Scientist: The target is an Imm-5-like domain-containing protein from Thomasclavelia, possibly a single domain of it: MVRLKKMLGDINSKECQDLMRLIETQSKETLANWAIDYAYEKYFPIYNINDNTDELIKICKEAINDKSKLPEAKSAIKQMRQNAKELTNEPVNLAAIKAISTACATIQTPSNAFGFLLYGSAAIAYFKLGLKDSQENYDNLASNELKEALASLQKRAILNESKPVKIKWNC

The starting design is a 78-residue minibinder: SRMIKFFALDQAEMLLDESEFESPELRALAEKFLRSMIELIGRGEPVDWSVLSEFSPAVQALIIDFYFDFSGKPPNLN

Backbone model:
Amino acid sequence: MVRLKKMLGDINSKECQDLMRLIETQSKETLANWAIDYAYEKYFPIYNINDNTDELIKICKEAINDKSKLPEAKSAIKQMRQNAKELTNEPVNLAAIKAISTACATIQTPSNAFGFLLYGSAAIAYFKLGLKDSQENYDNLASNELKEALASLQKRAILNESKPVKIKWNC
Amino acid sequence: SRMIKFFALDQAEMLLDESEFESPELRALAEKFLRSMIELIGRGEPVDWSVLSEFSPAVQALIIDFYFDFSGKPPNLN
């Protein structure tokens, strides 16, 4: 069986570049709220493992504006990553939980507001097309998902944010 | 590209945090190895896998999986 990538998306594409430019104009709090909400709305529904992931996401969301809850959020992210180890033969579920845990990690590392979409794009592509489609078709769906994420962030973005994140993309 | 490098570095930190190491020295060795791997992947150069055997089988599997994610190809474990 050909191994499926856990991430999709062309970093050099216009939608990826537009996402990075928009992300760097926003606060960490705006990005974490958006990323967690977006992952919950788009990627959590295709995660079909009966576990405590729903509760773990809520713990992370609560930590955005309450730093006394950061230790619990870090523990929740670690638990989601541990749960992912059991999903190596379930590409949709694996990509989905990695997208979700990475979105939650935006509370600590703002660049994850971009990175989680690479996992989420793979999750969506494999969910919609199944596991035996062409790389071209997967890449096309990933491009569409990244465009949807861009539109979603544009609706949440705060004009003239006073405390934008400081991300060095190294590109 | 360099953009993938910083995302890969963040994912490497998560790998280290989710892993169990017998000592802080082994964690530091794994971190050094992953950072070197990311640089070599970015330049299209081969990775030296000789240190891989220092880690538990579970950690070895995570590192190999990481390499697949960011290089797009299986490791050459000579």

What does the site look like?

Colleague: Binder helix 1 lies against target helices bearing Arg81, Asn112, Gly115 and Tyr119, and reaches the target's loop around Trp169. Binder helix 3 faces the target's Arg3, Lys6 and Met7, in a loop near the start of that chain. All structures and outcomes here come from prediction, and no affinity is measured. Each step is compared with the baseline, the best design so far.

Scientist: What does Arg2Phe do in the binder's opening loop?

Colleague: Computed binding goes down. Arg2 rests against target Asn170, and the phenylalanine variant cannot be placed reliably. This loop position may suit a polar side chain better than an aromatic ring, and Arg2 stays.

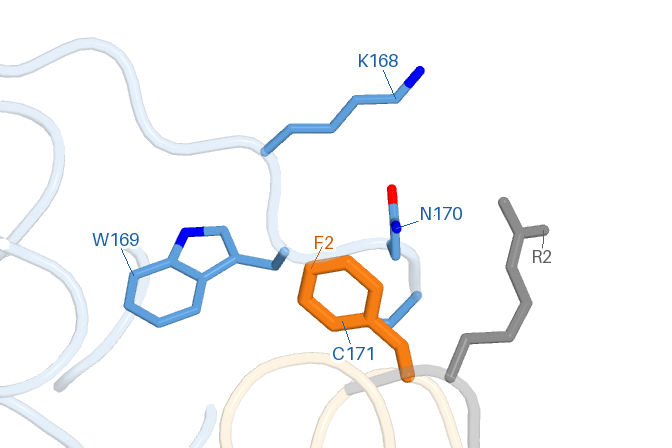
Arg2Phe is overlaid on the earlier pose near target Trp169 and Asn170, with the old side chain gray, the new one orange and target residues blue. The close-ups each come from a single predicted structure, whose polar contacts are dashed; the text follows the consensus of the predictions, so the two can differ.

Scientist: And Gln11Tyr, in helix 1?

Colleague: That is computed to be strongly unfavorable. Gln11 lies against target Tyr119 and hydrogen bonds to it, whereas the variant has no dependable arrangement. Tyrosine can also hydrogen bond, but its rigid ring may not fit where a flexible amide does.

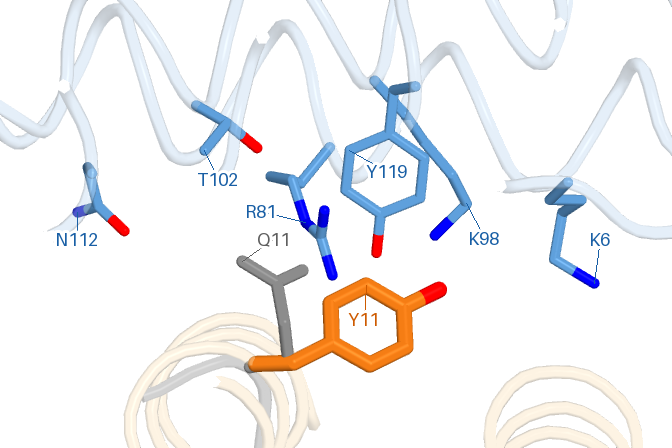
Gln11Tyr is overlaid on the earlier pose among target Lys98, Thr102, Asn112 and Tyr119.

Scientist: How about Asp10Tyr, next door?

Colleague: Computed binding is essentially unchanged, so Asp10 stays. Both side chains hydrogen bond to target Asn112, and the ring adds packing against target Met7, Thr102 and Gly115. The binder shifts, however: its Phe6 trades target Lys168 for Phe114, its Phe7 leaves target Gly115, and its Gln11 loses the hydrogen bond to target Tyr119. The gains and losses plausibly cancel.

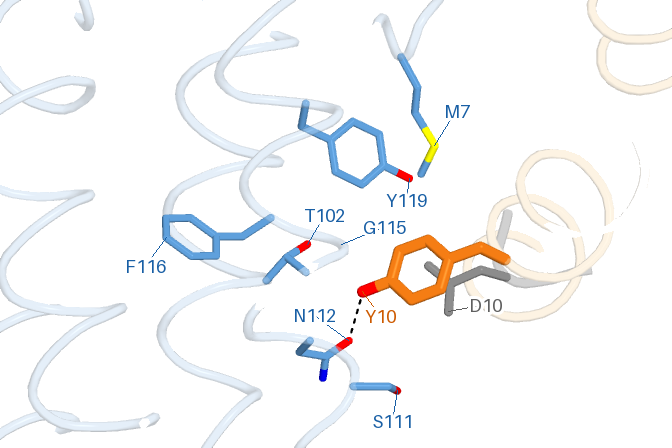
Asp10Tyr is shown near target Met7, Thr102, Asn112 and Gly115, with the old binder overlaid on the new pose.

Scientist: What happens with Asp69Arg, in helix 3?

Colleague: Computed binding drops sharply. Asp69 sits against target Lys6 and forms a salt bridge with it. The variant's placement is uncertain, but the likely problem is that an attractive pair becomes two positive charges.

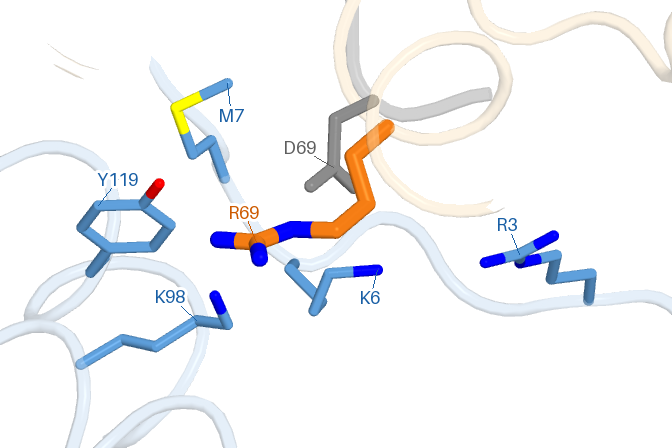
Asp69Arg is overlaid on the earlier pose near target Arg3, Lys6 and Lys98.

Scientist: And Asp65Leu, a turn earlier?

Colleague: It is computed to be very unfavorable, so the starting design remains the baseline. Asp65 forms salt bridges with target Arg3 and Lys6, and no trustworthy complex emerges with leucine. Leucine has a similar branched shape but no charge, which suggests that the carboxylate is what matters.

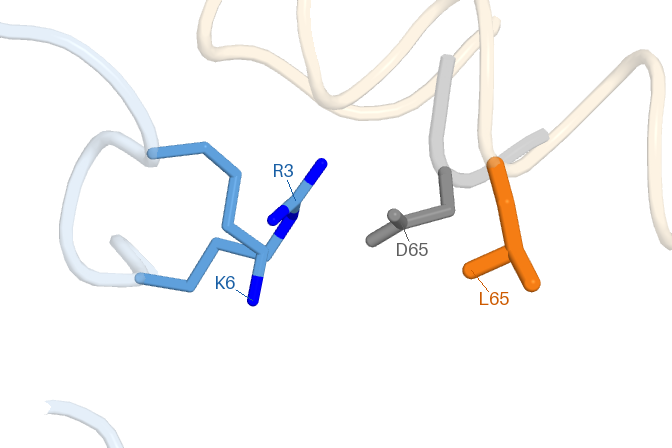
Asp65Leu is shown beside target Arg3 and Lys6.

Scientist: What about Arg2Asn/Phe68Glu, in the opening loop and helix 3?

Colleague: Computed binding goes up substantially, and this becomes the baseline. Where Phe68 leans on target Arg3, Glu68 forms salt bridges with both Arg3 and Lys6. Asn2 gives up the contact with target Asn170 and only grazes target Asp10 and Ile11.

Helix 1 changes partners too. Binder Phe7 trades target Met7 for Asn112, binder Asp10 moves its hydrogen bond from target Asn112 to Ser111, and binder Gln11 moves its own from target Tyr119 to Asn112. Another acid facing a basic patch is an appealing explanation, but the mutations arrive together, so neither can take sole credit.

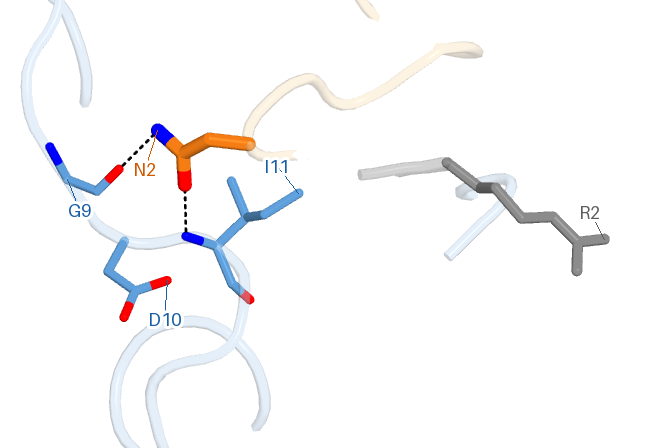
Arg2Asn is shown near target Gly9, Asp10 and Ile11, with the old binder overlaid on the new pose.

Scientist: From there, how does Met3Gln/Glu68Tyr fare?

Colleague: Computed binding falls a long way. Loop position 3 only brushes target Ile11 with either side chain. Tyr68 lies against target Arg3 and hydrogen bonds to its backbone, but the glutamate's salt bridges are gone. Binder Phe6 also loses target Ile167 and Lys168, and binder Phe7 swaps target Asn112 for Met7, although binder Asp65 gains a bridge to target Arg3. The lost charge is the likelier cause, but this step does not isolate it.

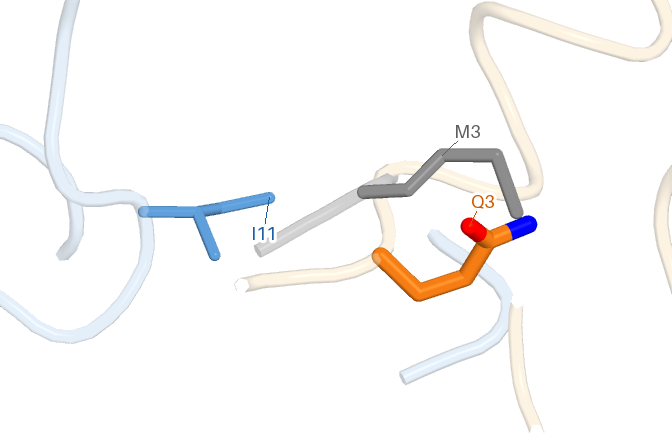
Met3Gln is shown beside target Ile11.

Scientist: What does Ile4Leu/Phe7Met do?

Colleague: The pair is computed to be highly unfavorable. In the baseline, loop residue Ile4 nestles against target Ile11 and Phe114, while Phe7 in helix 1 covers target Thr102, Asn112, Gly115 and Tyr119. The variant cannot be positioned with confidence. Glycine leaves room on a helix surface that a flat ring can fill, so shape may matter as well as hydrophobicity, though either mutation could be responsible.

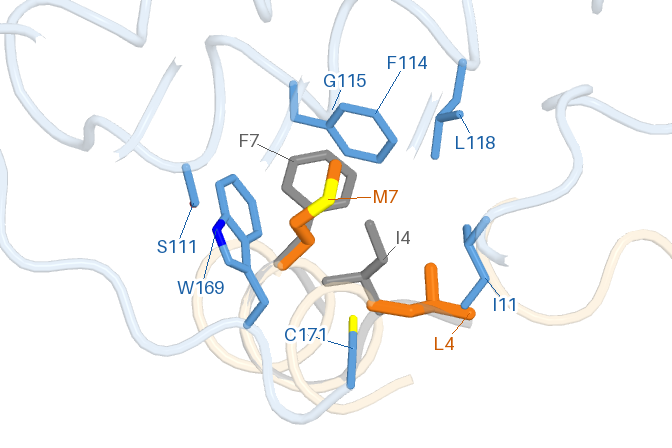
Ile4Leu/Phe7Met is overlaid on the earlier pose near target Ile11, Phe114, Gly115 and Trp169.

Scientist: And Asp10Glu?

Colleague: Computed binding goes down steeply. Both acids touch target Thr109 and hydrogen bond to target Ser111, so the contacts do not explain why one extra methylene costs so much.

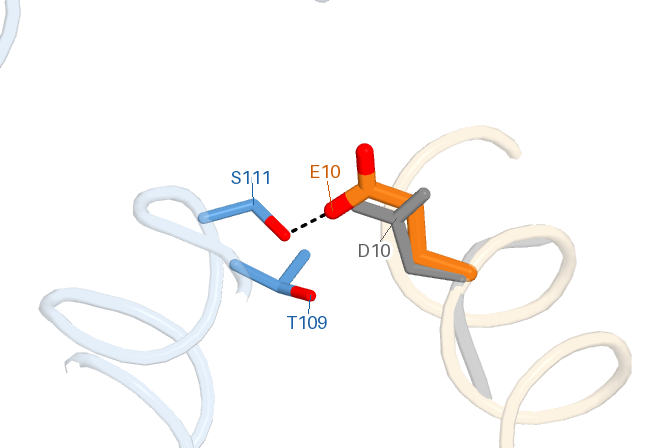
Asp10Glu is shown with target Thr109 and Ser111.

Scientist: What comes of Gln11Asn/Phe70Gly, in helices 1 and 3?

Colleague: A large fall in computed binding. Asn11 keeps the hydrogen bond to target Asn112, but Gly70 hardly reaches target Met7, against which the ring rests in the baseline. Binder Met3, Phe6 and Leu9 pick up target Gly9, Ile11 and Asn170, respectively, while binder Ile4 loses target Ile11 and Phe6 loses target Ile167 and Lys168. Glycine removes nonpolar surface and may loosen the helix, although the shorter amide could contribute too.

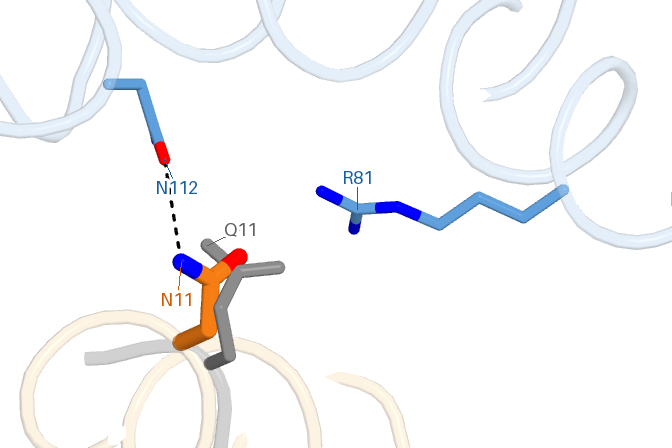
Gln11Asn is shown with target Arg81 and Asn112.

Scientist: How about Asp69Ser/Phe70Leu?

Colleague: That is computed to be markedly unfavorable. In this baseline, Asp69 forms a salt bridge with target Lys98, hydrogen bonds to target Tyr119 and lies against that tyrosine and target Lys6, while Phe70 meets target Met7. No reliable placement is found for the variant. Serine lacks the charge and leucine offers less surface, and either loss might matter.

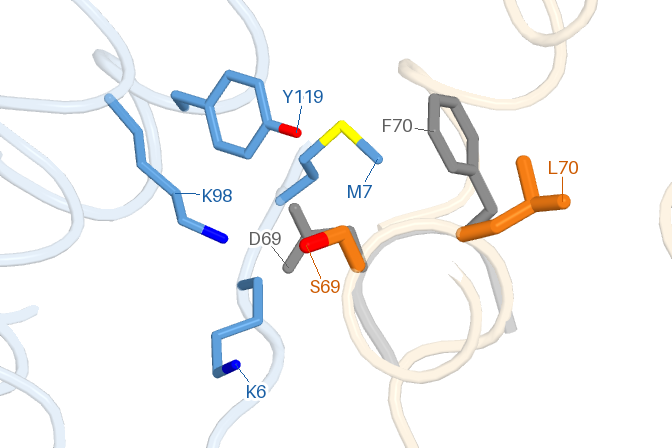
Asp69Ser/Phe70Leu is overlaid on the earlier pose near target Lys6, Met7, Lys98 and Tyr119.

Scientist: And Phe70Ala alone?

Colleague: Computed binding goes far down, and the variant's position on the target is unresolved. This step does isolate position 70. A methyl group probably cannot replace the ring against target Met7, since methionine pairs well with aromatic surfaces.

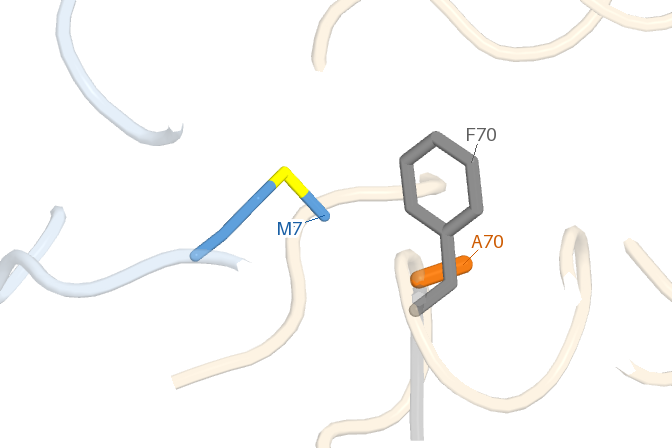
Phe70Ala is shown beside target Met7.

Scientist: What happens with Phe6Met/Asp69Arg?

Colleague: Computed binding declines heavily. Baseline Phe6, in helix 1, contacts target Ser111, Ile167, Lys168 and Trp169. The variant sits differently, with Met6 just skimming target Met7 and Tyr119. Arg69 has none of the aspartate's contacts and scarcely reaches target Asn12. Asp69Arg is computed to be very unfavorable by itself in the starting design, so this says little about methionine at position 6.

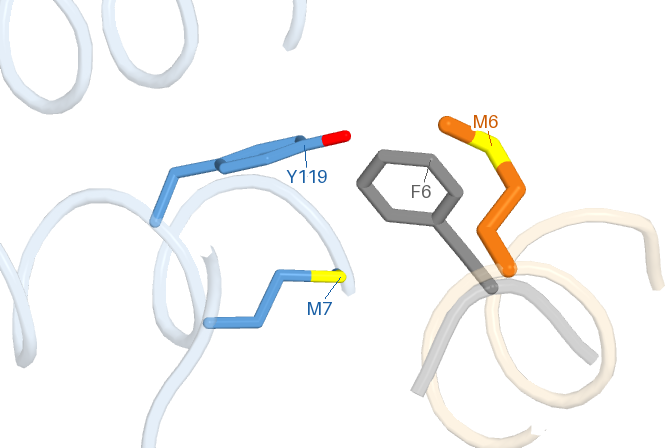
Phe6Met is shown near target Met7 and Tyr119, with the old binder overlaid on the new pose.

Scientist: And Phe7Tyr/Glu18Tyr, both in helix 1?

Colleague: Together they are computed to be strongly unfavorable. Tyr7 touches target Ser111, Asn112 and Gly115 and hydrogen bonds to Asn112, but lacks the phenylalanine's contacts with target Thr102 and Tyr119. Tyr18 exchanges a salt bridge with target Arg81 for packing against target Lys74, Ile77 and Lys78 and a hydrogen bond to target Gln108. Binder Met14 loses Arg81 as well. The new contacts apparently do not make up for the old, though the two mutations cannot be separated.

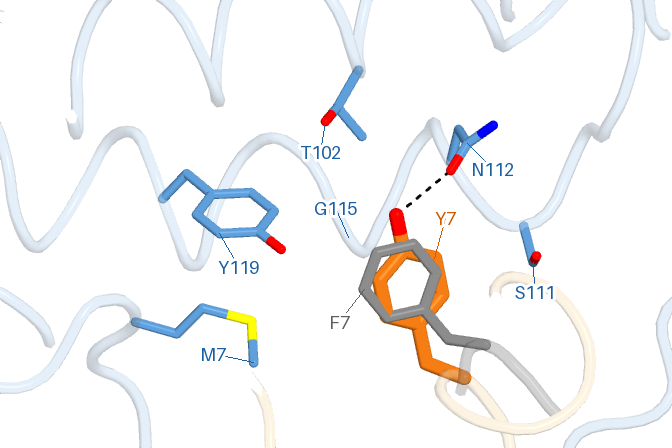
Phe7Tyr is shown among target Thr102, Ser111, Asn112, Gly115 and Tyr119.

Scientist: What does Phe6Arg do?

Colleague: Computed binding goes up, and the mutation joins the baseline. Arg6 keeps the contacts with target Ile167 and Trp169, gives up Ser111 and Lys168, and adds Cys171. Its backbone also hydrogen bonds to the backbone of target Trp169, while binder Gln11 loses its bond to target Asn112. Arginine's long aliphatic stem may preserve the packing while letting the two backbones meet.

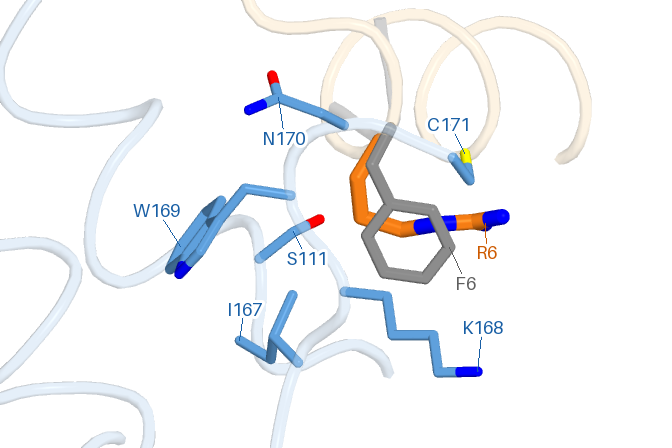
Phe6Arg is shown with target Ile167, Lys168, Trp169 and Cys171.

Scientist: Which design ranks highest overall?

Colleague: The one carrying Arg2Asn/Phe6Arg/Phe68Glu, with a confidently predicted interface and computed binding far above the start: SNMIKRFALDQAEMLLDESEFESPELRALAEKFLRSMIELIGRGEPVDWSVLSEFSPAVQALIIDFYEDFSGKPPNLN

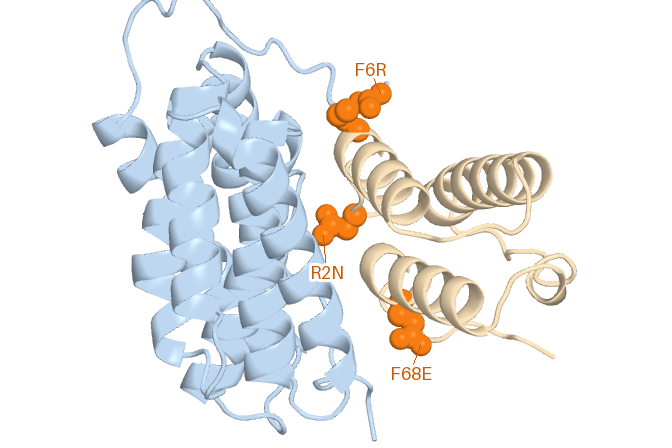
The final complex shows the target in pale blue and the binder in pale orange, with Arg2Asn/Phe6Arg/Phe68Glu as orange spheres.

Scientist: So what does this target want from a binder?

Colleague: The predictions favor an acidic face on helix 3. Binder Asp65 pairs with target Lys6 and Lys98, Glu68 with target Arg3 and Lys6, and Asp69 with target Lys98. Beside them, position 70 is best served by a large nonpolar ring against target Met7.

On helix 1, they favor arginine at 6 along the target's Trp169 loop, phenylalanine at 7 over target Gly115, a short acid at 10 by target Ser111, and glutamine over tyrosine at 11. Binder Met14 and Glu18 engage target Arg81, and binder Lys5 meets target Cys171. In the opening loop of the final model, polar Asn2 hydrogen bonds to the backbone of target Gly9 and Ile11, and nonpolar Ile4 sits among target Ile11, Met20, Phe114 and Trp169. The preferences at binder positions 4, 7, 18 and 68, and for Asn2, rest on paired mutations and are less certain.

The predictions argue against removing or reversing the negative charges on helix 3, shrinking Phe70, extending Asp10 to glutamate, or placing phenylalanine at 2 or tyrosine at 11.